# Mutating a minibinder against ribosome-binding factor A

The target is ribosome-binding factor A from the Cyanobacteriota/Melainabacteria group.

Target sequence: MSRTERIAELIKKEVSMIIRERVSDPRIGFVSLTDVDVPPDLKTAKIFFSVLGDETVKKNTIKGLKSATPFIRGELAHKLEIRFVPKIFFVYDKSLERGSNVLSIMNKIESEKN

Starting binder sequence: SEEEKKKKLFEKVKKLVKKFVKLLKADNKKGRYPRQIRIAEKFVATVGPKNLDQLLMLLVMLLDFASDDKKAQKKMKKLLKKFFQ

The predicted pose of the binder on its target:
Amino acid sequence: MSRTERIAELIKKEVSMIIRERVSDPRIGFVSLTDVDVPPDLKTAKIFFSVLGDETVKKNTIKGLKSATPFIRGELAHKLEIRFVPKIFFVYDKSLERGSNVLSIMNKIESEKN
Amino acid sequence: SEEEKKKKLFEKVKKLVKKFVKLLKADNKKGRYPRQIRIAEKFVATVGPKNLDQLLMLLVMLLDFASDDKKAQKKMKKLLKKFFQ
């Protein structure tokens, strides 16, 4: 696993927990992080998300995440204790809007043996 | 008919989502994520077959939501296996 992949996994885990436990903005709906993309220079992180609901909920969630970004980045900096925390950007992920993609993801998950 | 097939799938998925929510409530004794669980419950209570894609999305989101609860996630994966059989 590469350095950027390790950092992306850490960001996905920690930002998910920060949003669920420490962000109280009512504009933010039921959010799941689907992927994190960290370029090799480690200066930025694109955080892909899905949200349950219609276009109004989606738009409100985008606004809420944008407003909460400085807080989330600050919390992430405390958790990771690294010198330079990447700038974070939330990007809506359309991939879960199609039921066929969701069924494919579910089929992969059930076929994984523990 | 195609409409009847969609309705049957919707009812199967709805039942599975209800089981997922129940598992999260049972294992959420500290009250973690009560807002998200309430959002899911309200959505399931009002959802119709037209929103089957959103209901399927909620299944994946609930699995992800349980990622730090290995007991709940194991039970959810077992239910998924039965659903695909």

All structures and binding effects described here were predicted from modelled interfaces, not measured.

## Design 1: R32K, F43L, M61F

In the R32K/F43L/M61F variant, the binder's predicted hold on the target was weaker. Lys32 kept the salt bridge to target Glu21, and Leu43 still met target Leu52. In helix 3, Phe61 retained methionine's contacts with target Phe30, Val31, Ser32, Val51 and Leu52 and added Ser50 and Leu96. However, binder Gln54 lost its hydrogen bond to the target's Gly53 backbone, and binder Ala40 left Phe30. The rigid ring may have displaced its neighbours, though it was not tested alone.

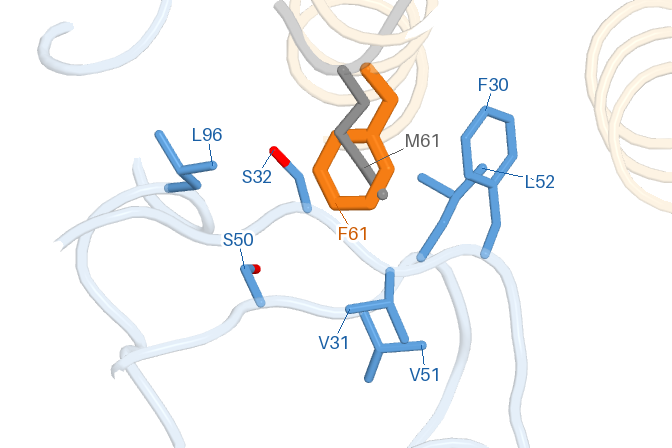
M61F among target Phe30, Val31, Ser32, Val51, Leu52 and Leu96, with the old side chain gray, the new one orange and target residues blue. In every panel, a dashed line is a polar contact in that particular model; the description keeps to bonds found in a majority of the models.

## Design 2: L56V, L80I

Think of L56V with L80I as a predicted downgrade to binding. Leu56, in helix 3, had spanned target Gly99, Val102 and Leu103, whereas the shorter valine reached only Val102. In helix 4, Ile80 gave up leucine's contact with target Met106. Binder Asp53 also lost its hydrogen bond to the target's Gly99 backbone. Both replacements were hydrophobic, so reach and shape probably mattered.

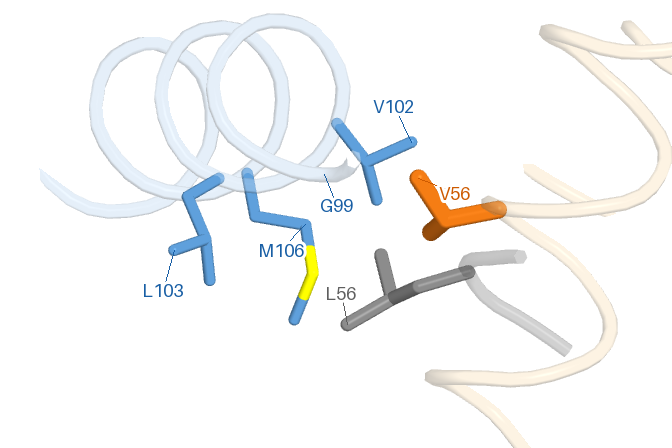
L56V beside target Gly99, Val102, Leu103 and Met106.

## Design 3: F65L, Q73Y

As a variant of the parent sequence, F65L/Q73Y was predicted to be a stronger binder. Leu65, in helix 3, stayed against target Arg20 but let go of Phe30, which phenylalanine had also touched. In helix 4, Tyr73 grazed target Ile109, where glutamine had made no lasting contact. These modest changes do not explain the gain. Both mutations were carried forward.

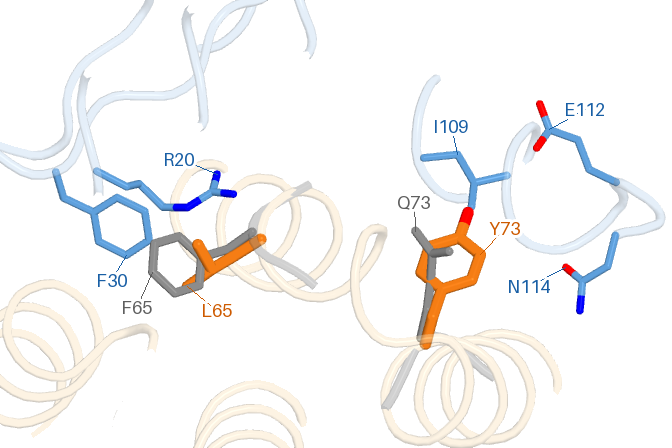
F65L and Q73Y with target Arg20, Phe30 and Ile109.

## Design 4: R35Q, L56A

All told, the R35Q/L56A variant was expected to bind the target more weakly. Arg35, in helix 2, had hydrogen-bonded to the backbone of target Ile28, which glutamine only brushed. Ala56 kept target Val102 and Leu103 but lost Gly99. Shortening these side chains plausibly cost both a polar anchor and some hydrophobic burial.

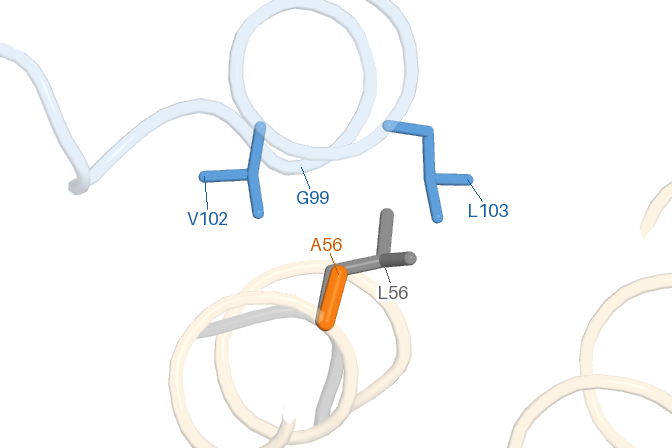
L56A facing target Gly99, Val102 and Leu103.

## Design 5: R35G, L65I, F84D

With R35G, L65I and F84D, the binder's modelled grip was much weaker. Gly35 lost the bond to target Ile28, while Ile65 kept target Arg20 and added Phe30. In helix 4, Phe84 had covered target Met106, Asn107 and Glu110; aspartate retained only Glu110, setting one negative charge beside another. That repulsion probably contributed, as may glycine's tendency to loosen a helix.

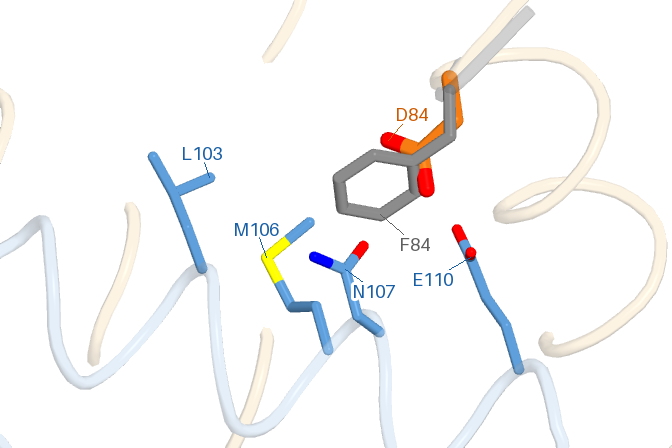
F84D near target Leu103, Met106, Asn107 and Glu110.

## Design 6: Y73F, K81H

The Y73F/K81H pair was roughly neutral for predicted binding. Both sites lay in helix 4. Phe73 traded a glancing contact with target Ile109 for one with Asn114. His81 rested against target Glu110 and hydrogen-bonded to it, where lysine had only skimmed it. An exposed hydrogen bond competes with water, which may be why it brought no evident benefit. Neither mutation was kept.

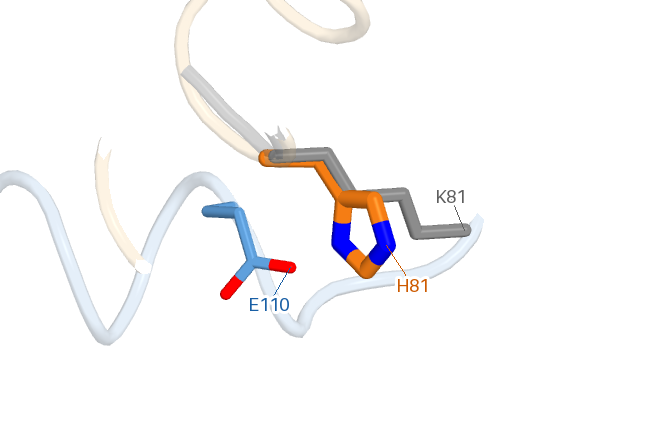
K81H next to target Glu110.

## Design 7: R35P, D53N, L56F

Compared with the parent sequence, R35P/D53N/L56F was a far weaker binder in the prediction. Pro35 lost the bond to target Ile28 and may have distorted helix 2. In helix 3, Asn53 hovered near target Glu97, Arg98 and Gly99 without aspartate's backbone hydrogen bond. Phe56 touched only target Val102, and binder Val60 shifted from Val102 to Ile105, suggesting that the helices had slid against each other.

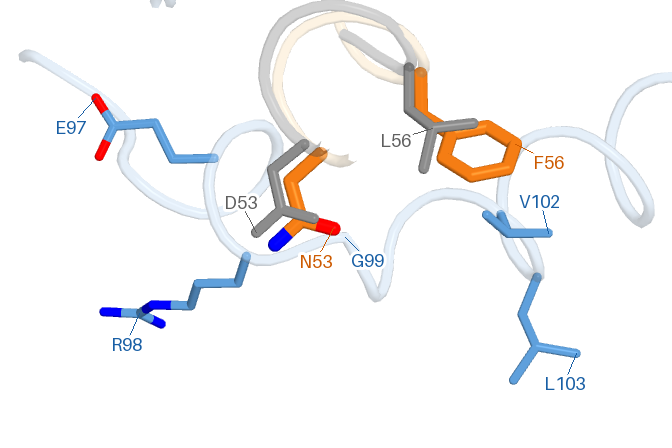
L56F and D53N with target Glu97, Arg98, Gly99, Val102 and Leu103.

## Design 8: F43M, L56Y

Overall, the F43M/L56Y variant was computed to bind more weakly. Met43, in helix 2, preserved the contact with target Leu52. Tyr56 held target Val102 and Leu103 and reached Met106, but lost Gly99, while binder Gln54 lost its bond to target Gly53. With smaller and larger residues both appearing in weaker designs, position 56 seemed to suit leucine's shape.

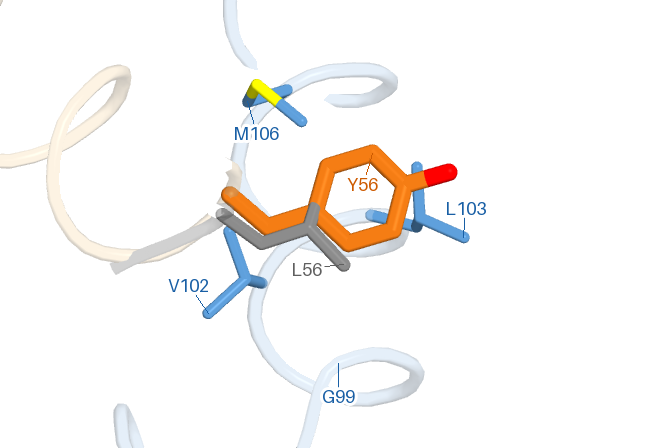
L56Y against target Gly99, Val102, Leu103 and Met106.

## Design 9: F43Y, D53E, L56F

In the F43Y/D53E/L56F variant, the predicted hold on the target weakened. Tyr43 still lay against target Leu52. Glu53 kept aspartate's charge but leaned on target Arg98 instead of bonding to Gly99, suggesting that charge alone was not enough. Phe56 again met only target Val102, and binder Leu59 and Val60 again left Met106 and Val102, respectively, now both touching target Ile105.

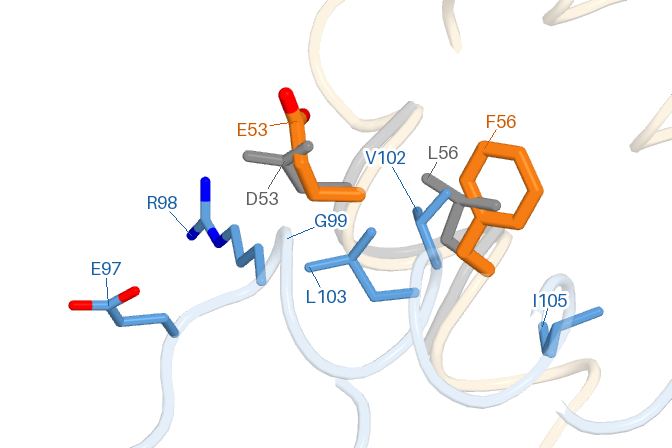
L56F and D53E near target Arg98, Gly99, Val102, Leu103 and Ile105.

## Design 10: F43L, M57E, L63P

Think of F43L, M57E and L63P together as a severe downgrade to predicted binding. The binder could not be placed reliably, so the new contacts are unknown. In the parent sequence, Phe43 had touched target Leu52, Met57 target Leu96 and Glu97, and Leu63 target Ile109. Glutamate would bring a like charge toward Glu97, and proline could break helix 3, the main binding helix. Either might account for the loss.

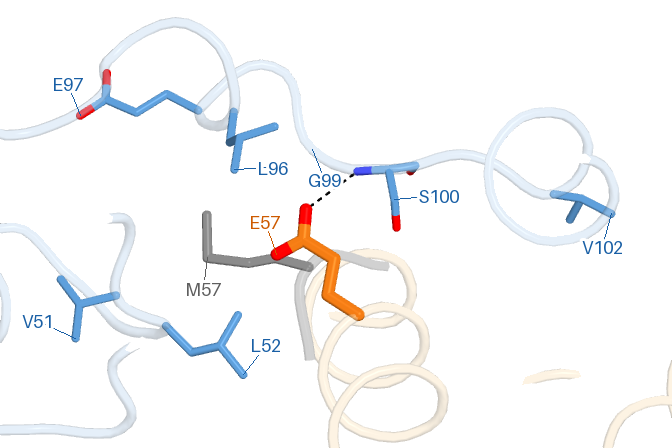
M57E with target Val51, Leu52, Leu96, Glu97 and Val102.

## Design 11: L59Y, K74Q

Relative to the parent sequence, L59Y/K74Q was modelled as a weaker binder. Tyr59, in helix 3, touched target Met106 as leucine had. Binder Leu56 gained that methionine, but binder Val60 and Leu80 both lost it, so the bulky ring may have crowded a shared site. In helix 4, Gln74 made only a faint contact with target Asn114, where lysine had no persistent partner.

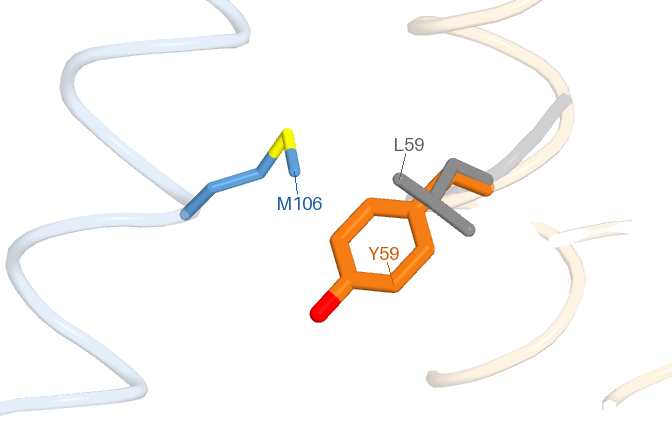
L59Y beside target Met106.

## Design 12: R35Q, L62V, K77Y

All told, the R35Q/L62V/K77Y variant was predicted to bind less strongly. Gln35 again failed to bond to target Ile28, while Val62, in helix 3, kept leucine's contact with target Phe30. In helix 4, Tyr77 exchanged lysine's hydrogen bond to the target's Glu112 backbone for one to the Glu110 backbone, and lay against Glu110 and Lys113. Removing a positive charge from this acidic neighbourhood may have added to the cost.

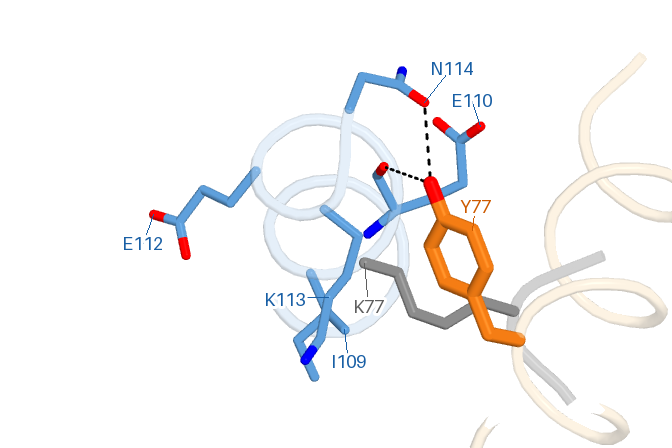
K77Y near target Ile109, Glu110, Glu112 and Lys113.

## Design 13: R35Y, L58V

With R35Y and L58V, the binder's computed hold was weaker. Tyr35 preserved the bond to the target's Ile28 backbone and added Gly29, so keeping that bond was not sufficient. In helix 3, Leu58 had bridged target Phe30 and Leu52, but valine reached only Leu52. Binder Gln54 lost its bond to target Gly53, although binder Asp64 gained a salt bridge to target Arg20. Thinner packing around Phe30 is one plausible cause.

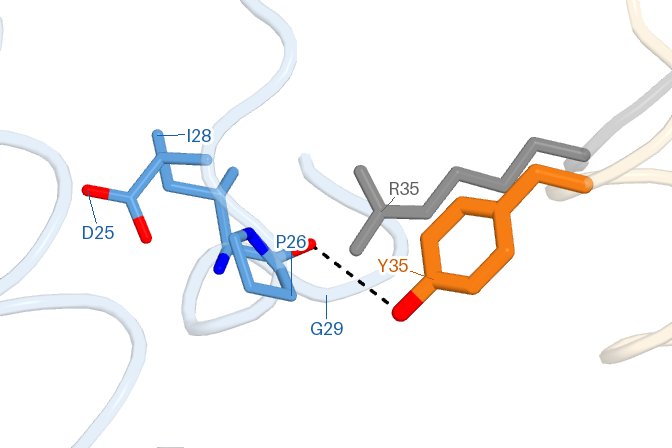
R35Y alongside target Asp25, Pro26, Ile28 and Gly29.

## Design 14: L24I

Think of L24I as a predicted upgrade to binding. Neither residue at this helix 1 position made lasting contact with the target. Elsewhere, binder Ile39 gained target Gly29 and binder Asp64 formed a salt bridge to target Arg20, while binder Leu63 left target Ile109. The effect was presumably indirect, perhaps through the packing of the binder's own helices. L24I joined the parent sequence.

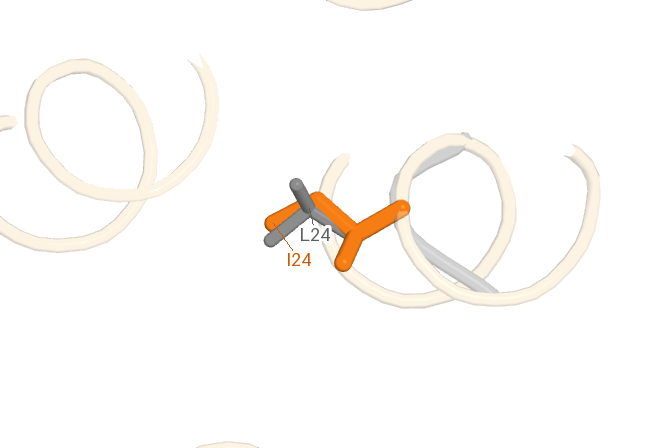
L24I, with no target residue close enough to be drawn.

## Design 15: L23I

As a variant of the parent sequence, L23I was expected to be about equally effective. This neighbouring helix 1 position also had no stable target contact before or after mutation. Binder Leu63 regained target Ile109 without evident benefit, suggesting that this contact was not decisive. Leu23 was retained.

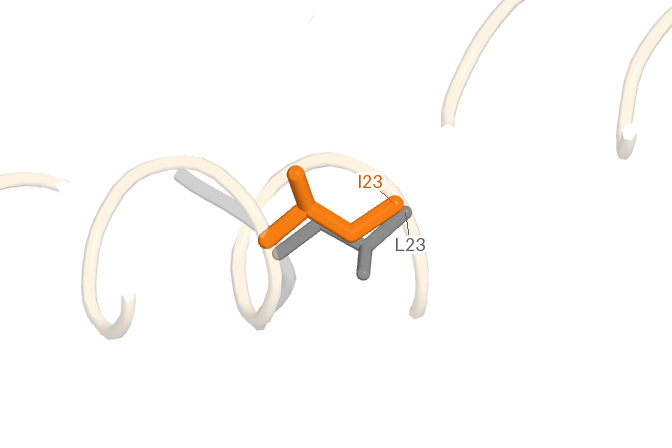
L23I, with no target residue near enough to show.

## Design 16: A40H, F43M, M57F

Taken together, A40H, F43M and M57F made predicted binding far weaker. No dependable arrangement of the complex emerged. In the parent sequence, Ala40 in helix 2 had lightly touched target Phe30, Phe43 had met target Leu52, and Met57 had lain against target Leu96 and Glu97. Rings at positions 40 and 57 may have been too bulky, but there were no reliable contacts to confirm this.

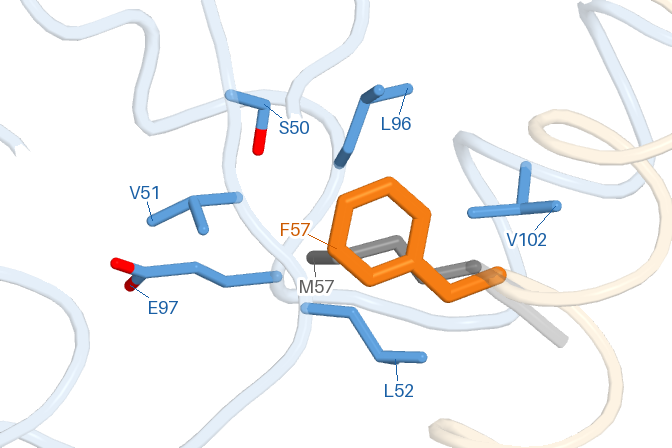
M57F with target Val51, Leu52, Leu96, Glu97 and Val102.

## Design 17: V17A, L59V, F84L

In the V17A/L59V/F84L variant, the binder's predicted hold was stronger. Position 17, in helix 1, stayed out of contact. Val59 kept target Met106, and Leu84 touched target Glu110 as well as phenylalanine's partners, Met106 and Asn107. Binder Leu56 gained Met106, binder Leu63 recovered target Ile109, and binder Lys77 bonded to the Ile109 backbone. Smaller hydrophobic residues may have let the target helix settle closer, though no mutation can be credited alone. All three were carried forward.

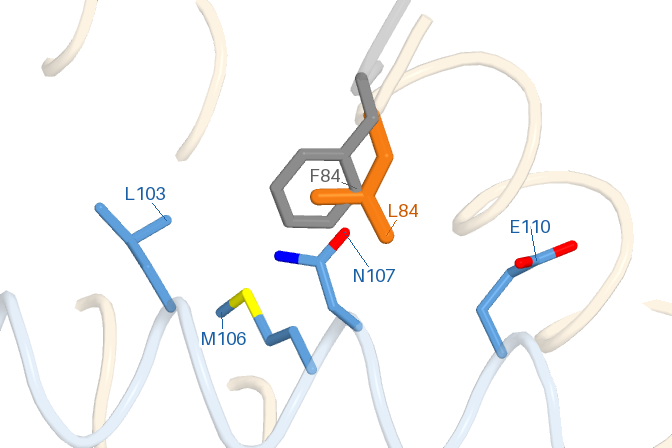
F84L beside target Leu103, Met106, Asn107 and Glu110.

## Design 18: A40V, D53R, L65F

All told, the A40V/D53R/L65F variant was predicted to bind much more weakly. Val40 pressed more firmly on target Phe30, but binder Ile39 lost that ring. Phe65 kept target Arg20 and Phe30, both touched by leucine in this parent sequence, and added a backbone hydrogen bond with Arg20. Arg53 only brushed target Glu97 and Gly99, losing aspartate's bond, and binder Leu56 left Gly99 too. Reversing the charge and lengthening the side chain at position 53 probably contributed.

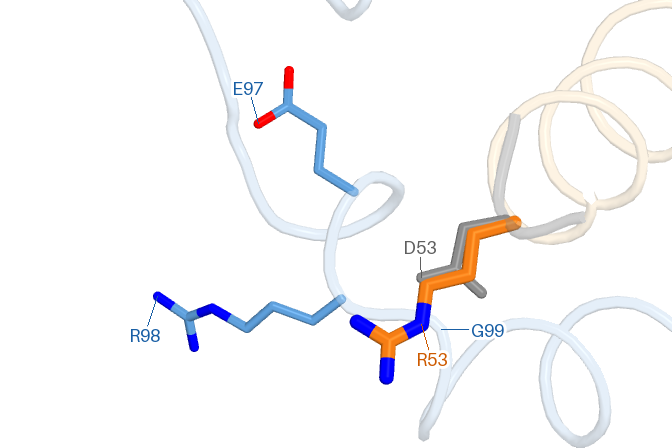
D53R near target Glu97, Arg98 and Gly99.

## What the target wants from a binder

The best sequence was Design 17, carrying V17A, L24I, L59V, F65L, Q73Y and F84L. It was predicted to bind far better than the starting binder, with a confidently modelled interface.

Final binder sequence: SEEEKKKKLFEKVKKLAKKFVKLIKADNKKGRYPRQIRIAEKFVATVGPKNLDQLLMLVVMLLDLASDDKKAYKKMKKLLKKFLQ

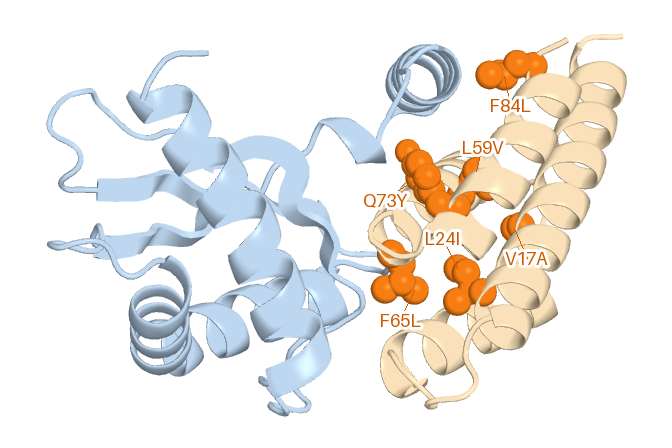
The final complex, with the target pale blue, the binder pale orange and side chains that differ from the start as orange spheres.

The predictions favor hydrophobic coverage of two target surfaces. Around target Phe30 and Leu52, the binder used Ile39, Phe43, Leu58, Leu62, Leu65 and a flexible Met61, with Met57 extending to target Leu96. Along the target helix bearing Val102, Leu103, Met106 and Ile109, they favor moderately sized aliphatic residues: binder Leu56, Val59, Val60, Leu63, Leu80 and Leu84.

Around these patches, the favored design kept polar anchors. Binder Arg35 bonded to the backbone of target Pro26 and Ile28, Asp53 to that of Gly99, and Gln54 to that of Gly53, while binder Lys77 reached the target backbone at Ile109 and Glu112. Binder Arg32 and Asp64 formed salt bridges with target Glu21 and Arg20, respectively.

The predictions argue against replacing binder Arg35, Phe43, Asp53 or Leu56, adding rings at positions 57, 59 or 61, putting acids beside target Glu97 or Glu110, and placing proline or glycine in the binding helices. These cautions are inferences, since those mutations always came in combinations. Extra contacts did not guarantee better predicted binding, and L24I showed that a conservative mutation away from the interface could improve it.